The starting design is an 83-residue minibinder that rests its first helix and first strand against a DUF4429 domain-containing protein from Bacillus.

Target sequence: MKSVKLVTGKLTVDNEKVTIKPNMINRLLGKRTIDIYFEDITKVDVRKPSLFTRGVISFKFTPRTGYKKGKIGLASQDNSLIFKKKHRKFIAEVVSTIGK

Starting binder: DDNPTPEQIAAVMAAVRVLREKYGIPKRGVTYVELTPLGDDPEEAPYYRVDFTPDGDDYNIVYRIIYDRKRGRIVRHRRIRLN

Folding the sequences together gives this model.
């Protein structure tokens, strides 16, 4: 299990899921702590950071319970985090662990 | 994890209002928000920069909104494209 504080929240990876814990500022916008099991992940999108831009990691997934019309993980960026160049190794490990 | 100050919360909420009123973007249409004190010392920084990234696949679009801590209000806002 490995946990790293990124720019907009904390990302934790264990042997079966990722957990996204938004920082408090993002919780003001309604972002919530969410667990996404690897088996539910359909795609992991990563935008690499550069000198002038920060990276983005986004988990596209099929929701397990509480599905509401119009709320599908693939249609939302709620499950995204911003990261900096120094986080690249951890992000690569997360992508490798998930295998999508 | 972190605890925003009441002033930082006020700055974010003022920026959310500008985002909605000037750009037509509701807070639920935002992928993330970042607040950055603009100054050498975060406690004494005269401005807060509040950046919103809208929902969508183009993560280079940012709505940058500047809160003036002395005046207690938003003094600048713009839509920018980062490279």
């Amino acid at each position: 299990m490995k946990s790293v504080k990124l720019v907009t929240g904390k990302l934790t990876v264990d042997n079966e899921k990722v957990t996204i814990k938004p920082n408090m500022i993002n919780r003001l916008l309604g972002k919530r702590t969410i667990d996404i099991y690897f088996e539910d992940i359909t795609k992991v999108d990563v935008r690499k950071p550069s000198l002038f831009t920060r990276g983005v990691i986004s988990f596209k997934f099929t929701p397990r319970t509480g599905y509401k019309k119009g709320k599908i993980g693939l249609a939302s960026q709620d499950n995204s985090l911003i990261f900096k160049k120094k986080h690249r190794k951890f992000i690569a490990e997360v992508v490798s662990t998930i295998g999508k | 994890d972190d605890n925003p100050t009441p002033e930082q919360i006020a700055a974010v909420m003022a920026a959310v209002r500008v985002l909605r009123e000037k750009y037509g973007i509701p807070k639920r249409g935002v992928t993330y928000v970042e607040l950055t004190p603009l100054g050498d010392d975060p406690e004494e920084a005269p401005y807060y920069r509040v950046d919103f990234t809208p929902d969508g696949d183009d993560y280079n679009i940012v709505y940058r909104i500047i809160y003036d801590r002395k005046r207690g209000r938003i003094v600048r806002h713009r839509r920018i494209r980062l490279n």

Binder residues P4, I9, V12, V30, V33 and F52 gather around a hydrophobic target helix bearing M24, I25, L28 and L29. The backbone of binder V33 hydrogen-bonds to target N26, E34 forms a salt bridge with target R54, and Y59 lies against target strand residues R47 and V56.

No binder here was made or tested; all structures and binding effects are predicted. Each round makes replacements in the incumbent, the best design so far.

## Round 1: Position 1

With D1->H in place, predicted binding stays about level, and the incumbent stands. Either residue at the binder's tip only grazes target K5.

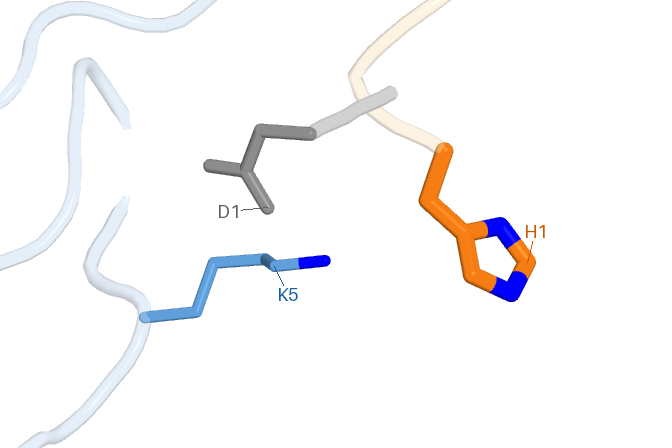
D1->H near target K5, with the old side chain gray, the new one orange and the target blue. The close-ups each come from a single predicted structure, whose polar contacts are dashed; the text goes by what most predictions agree on, which may be fewer bonds.

## Round 2: Positions 9, 54 and 55

The predicted effect of I9->T, P54->V and D55->R is an improvement, and all three carry forward. T9 touches target L28 as isoleucine did, while neither V54 nor R55, on the second strand, has a steady partner. The pose shifts, bringing binder P4 to target L28 and binder L35 to target I25. No single replacement can take the credit.

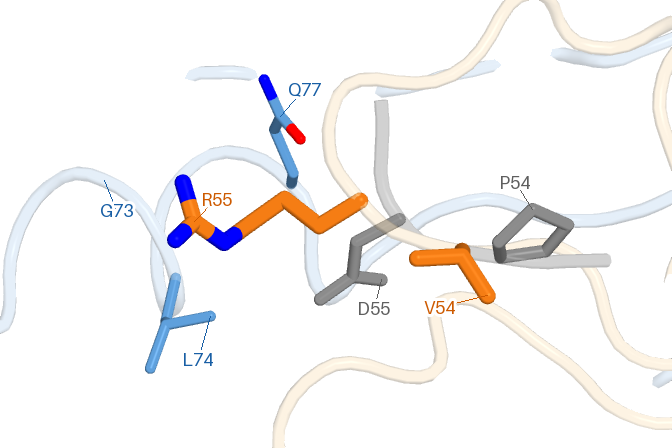
D55->R and P54->V, with target G73, L74 and Q77.

## Round 3: Positions 27, 32 and 35

K27->S, Y32->I and L35->W are expected to leave the binder holding less tightly, so they are dropped. The short serine loses target L29, while W35 stays on target I25. I32 leaves target T8 and I82 and takes over binder V33's backbone bond to target N26, suggesting that the first strand slips out of register.

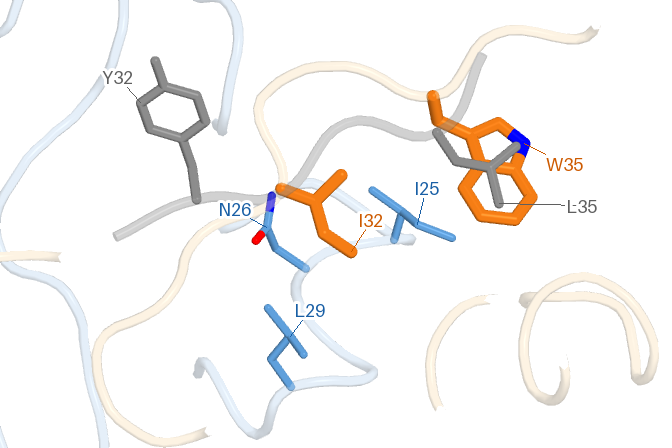
Y32->I and L35->W, with target I25, N26 and L29.

## Round 4: Position 60

Next is N60->D. Predicted verdict: a gain, and a new incumbent. On the third strand, a neutral contact with target R47 becomes a salt bridge. Binder R55 also takes over from Y59 in hydrogen-bonding to target S58, and either change could explain the benefit.

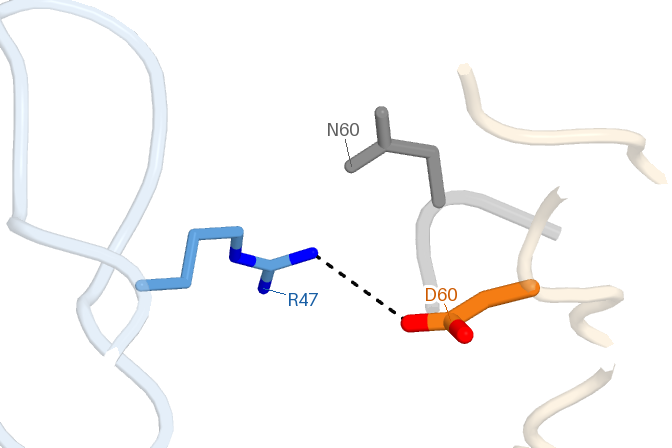
N60->D beside target R47.

## Round 5: Positions 4, 29 and 52

With P4->L, G29->L and F52->Y in place, modelled binding falls sharply. L4 trades target L28 for I25, the new leucine at 29 reaches target I72, and Y52 keeps the contact with target L29. Losing proline and glycine may disturb the binder's loops, but the causes cannot be separated.

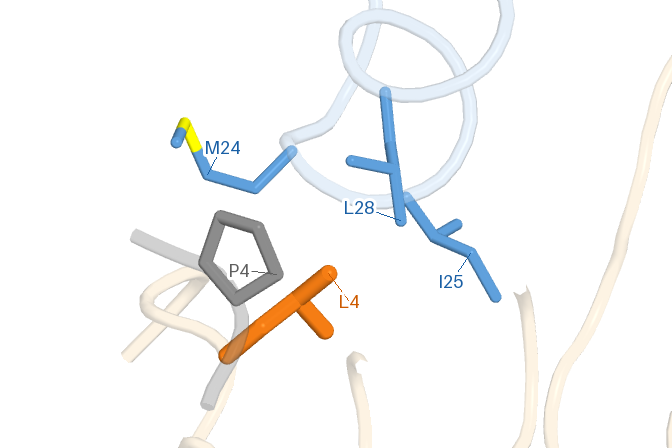
P4->L, with target M24, I25 and L28.

## Round 6: Position 53

Judged against the incumbent, T53->L reduces predicted binding. The threonine has no lasting contact, and leucine only brushes target R47, V56 and I82, while binder E34 loses target I82. The extra bulk seems to disturb the fit without adding useful packing.

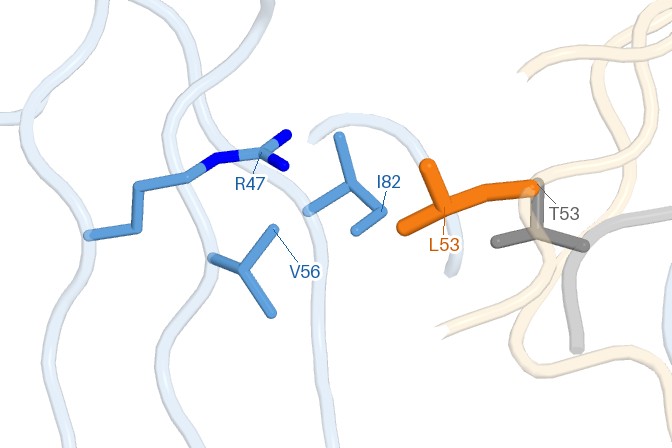
T53->L near target R47, V56 and I82.

## Round 7: Positions 13, 30 and 35

M13->W, V30->E and L35->F are predicted to leave a far looser grip. Both aromatic rings find the target helix, but E30 gives up valine's packing against target L29 and backbone bond to target K31, bonding to target S80 instead as the pose shifts. A charge at this hydrophobic position is a plausible culprit, though it is not tried alone.

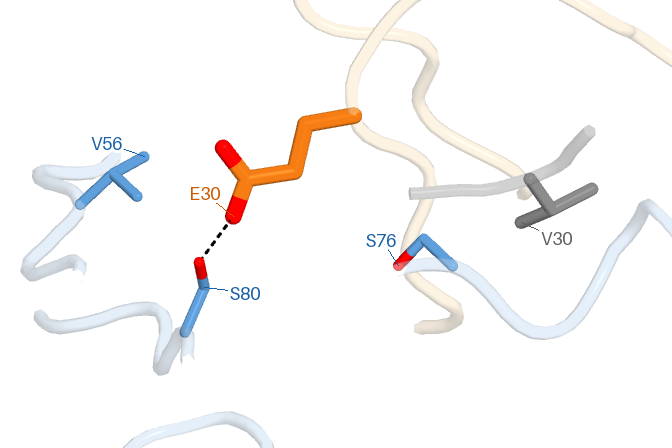
V30->E, with target V56, S76 and S80.

## Round 8: Position 55

Now comes R55->G. Computed verdict: a large loss. In the incumbent, arginine lies against target V56 and hydrogen-bonds to target S58. Glycine does neither and only skims target Q77, so arginine's reach and polar tip appear to matter.

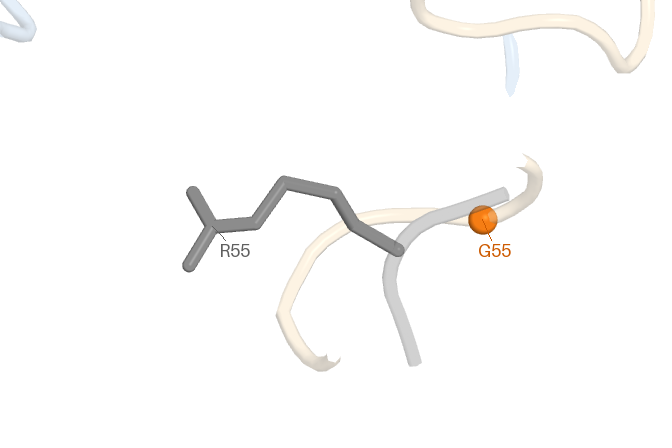
The binder's R55->G replacement, with no target residue near enough to draw.

## Round 9: Positions 9, 29 and 55

With T9->I, G29->N and R55->D in place, predicted binding drops steeply. I9 still meets target L28, and position 29 stays off the interface. The pose shifts, and the short, acidic D55 loses target V56 and S58. That echoes round 8, making position 55 the leading suspect.

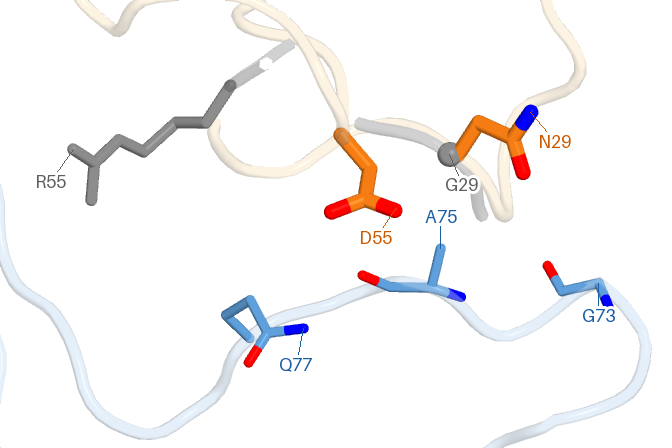
R55->D and G29->N, with target G73, A75 and Q77.

## Round 10: Position 33

The modelled effect of V33->T is weaker binding. Valine nestles among target I25, N26 and L29. Threonine moves to target I82 in a shifted pose, and the backbone bond to target N26 goes too. The two are nearly the same shape, so the likely trouble is a hydroxyl in a largely hydrophobic spot.

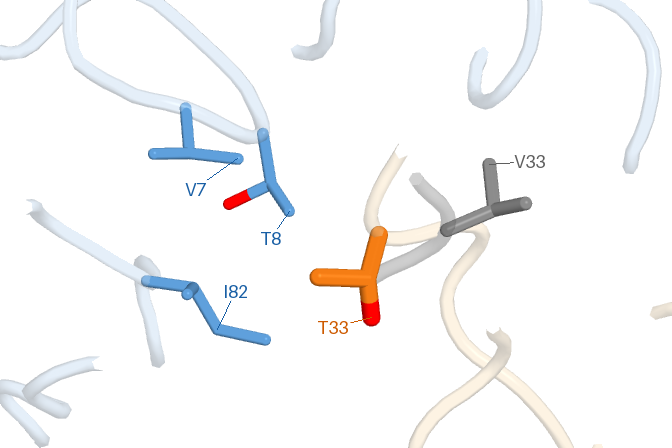
V33->T, with target V7, T8 and I82.

## Round 11: Position 35

L35->H is expected to leave the binder attached much less tightly. Both side chains rest on target I25, so the contacts alone do not explain the drop. Burying a polar ring against isoleucine may be costly.

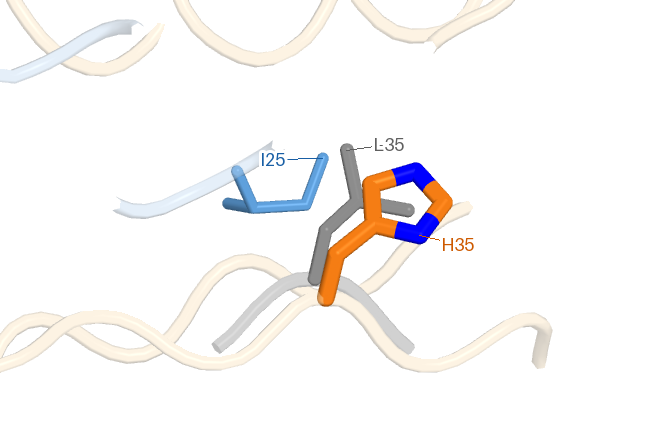
L35->H beside target I25.

## Round 12: Positions 2, 31 and 34

This round combines D2->Y, T31->E and E34->D. Predicted verdict: a large loss. The variant has no reliable placement on the target, so its contacts are unknown. Shortening E34 might strain its salt bridge with target R54, but either other replacement could be responsible.

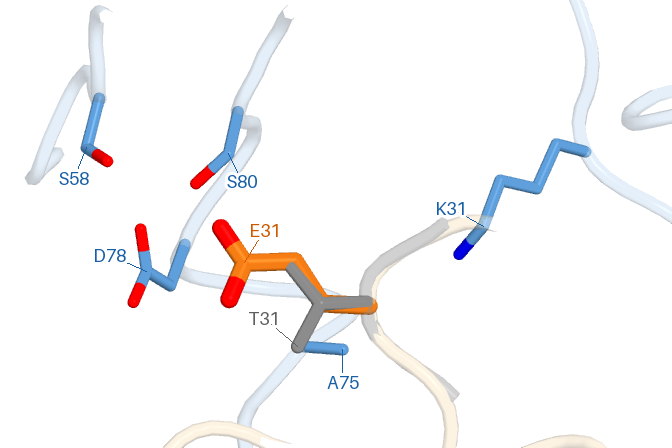
T31->E laid onto the incumbent's pose, with target K31, S58, A75, D78 and S80.

## Round 13: Positions 33, 52 and 60

With V33->A, F52->L and D60->N in place, computed binding falls. A33 keeps its backbone bond but no longer reaches target I25, L52 loses target L29, and N60 gives up the salt bridge with target R47. Any of these losses could contribute.

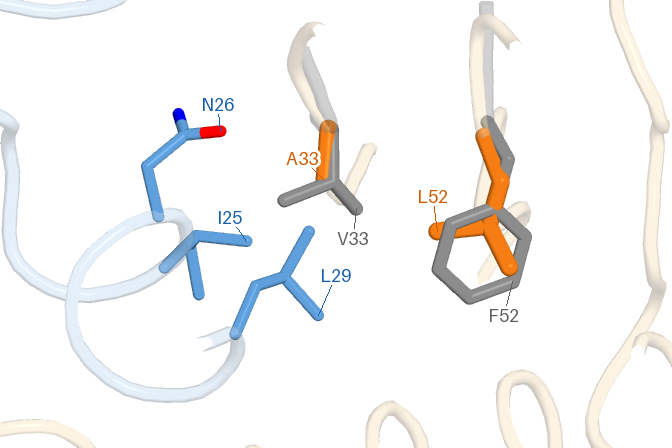
V33->A and F52->L, with target I25, N26 and L29.

## Round 14: Positions 30, 32 and 60

The predicted effect of V30->I, Y32->G and D60->V is an improvement, making this the incumbent. I30 preserves the contacts with target L29 and K31. G32 sheds tyrosine's packing against target T8, S80 and I82, and V60 leans on target R47 without a salt bridge.

Meanwhile, binder T53 gains target I82, and R55 adds a hydrogen bond to the backbone of target V56. Removing the ring may let the second strand settle closer, though no replacement is isolated.

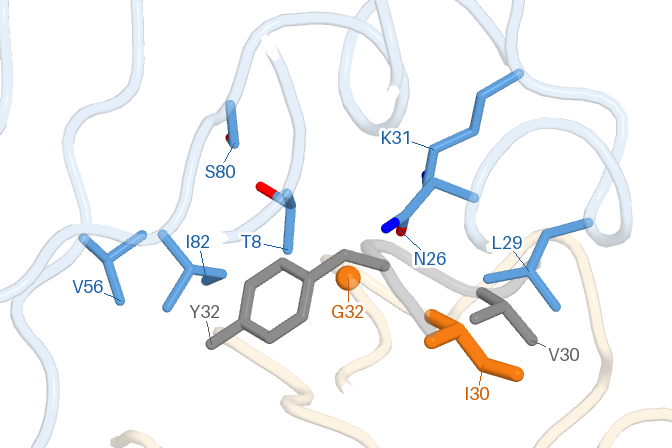
Y32->G and V30->I, with target residues including T8, L29, K31 and I82.

## Round 15: Position 31

T31->W is predicted to loosen binding. Threonine only skirts the target, whereas tryptophan presses on target V56. Binder R55 loses its hold on target V56 and S58, suggesting that the ring displaces a more valuable neighbour.

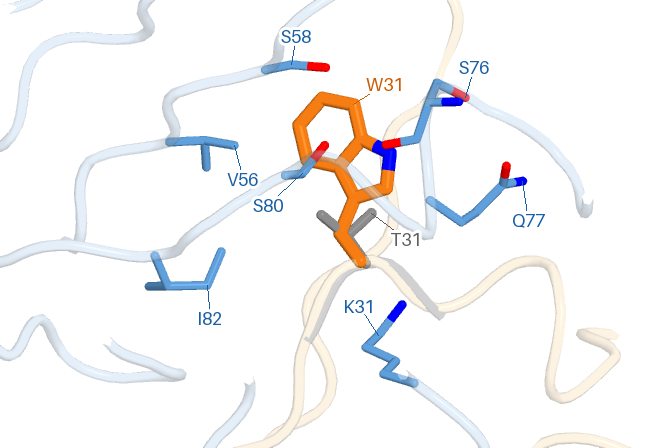
T31->W, with target residues including K31, V56 and S58.

## Round 16: Position 9

Here the replacement is T9->I. Predicted verdict: about neutral, so threonine stays. Both residues touch target L28, and nearby contacts gained with target I25 and K5 may offset those lost with target R27 and L28. This hints that position 9 is not the driver in rounds 2 and 9.

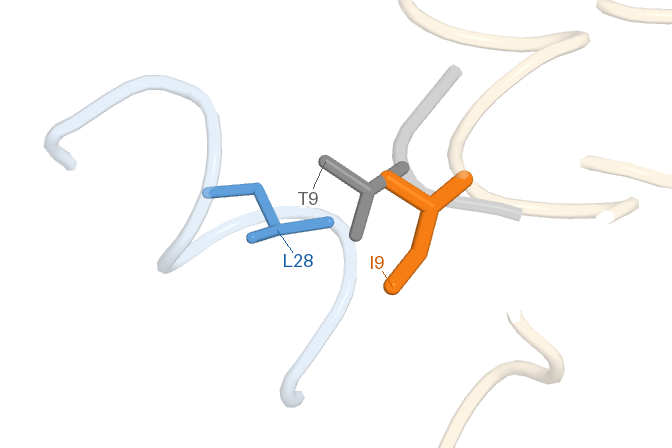
T9->I beside target L28.

## What the target wants

The best design comes from round 14 and is predicted to bind far better than the start, with a confidently modelled interface. It carries I9->T, V30->I, Y32->G, P54->V, D55->R and N60->V.

Final binder: DDNPTPEQTAAVMAAVRVLREKYGIPKRGITGVELTPLGDDPEEAPYYRVDFTVRGDDYVIVYRIIYDRKRGRIVRHRRIRLN

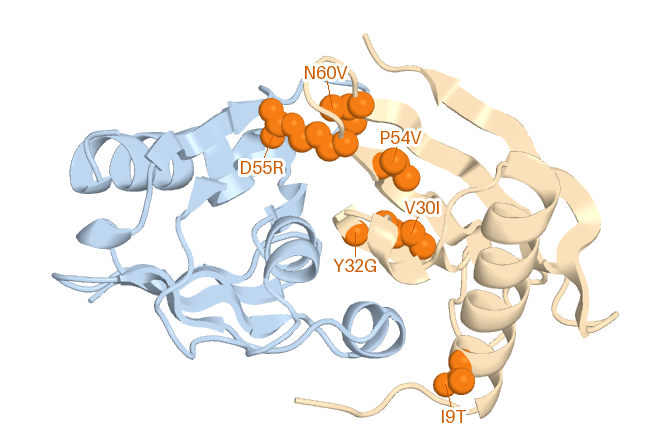
The final complex, with the target pale blue, the binder pale orange and the changed side chains as orange spheres.

The predictions favor hydrophobic cover for the target helix: isoleucine or valine at binder position 30, valine at 33 and leucine at 35, supported by P4, V12 and M13. Backbone bonds from positions 30 and 33 to target K31 and N26 appear to set the alignment.

Across the target's strands, they favor arginine at binder position 55, reaching target D45, V56 and S58, while binder E34 keeps its salt bridge with target R54. Position 60 can meet target R47 with aspartate or, alongside I30 and G32, valine. Positions 1 and 9 tolerate the alternatives tried.

The predictions argue against polar side chains at binder positions 33 and 35, probably a charge at 30, short residues at 55, and added bulk at 31 or 53, where a larger side chain costs a neighbour its contacts.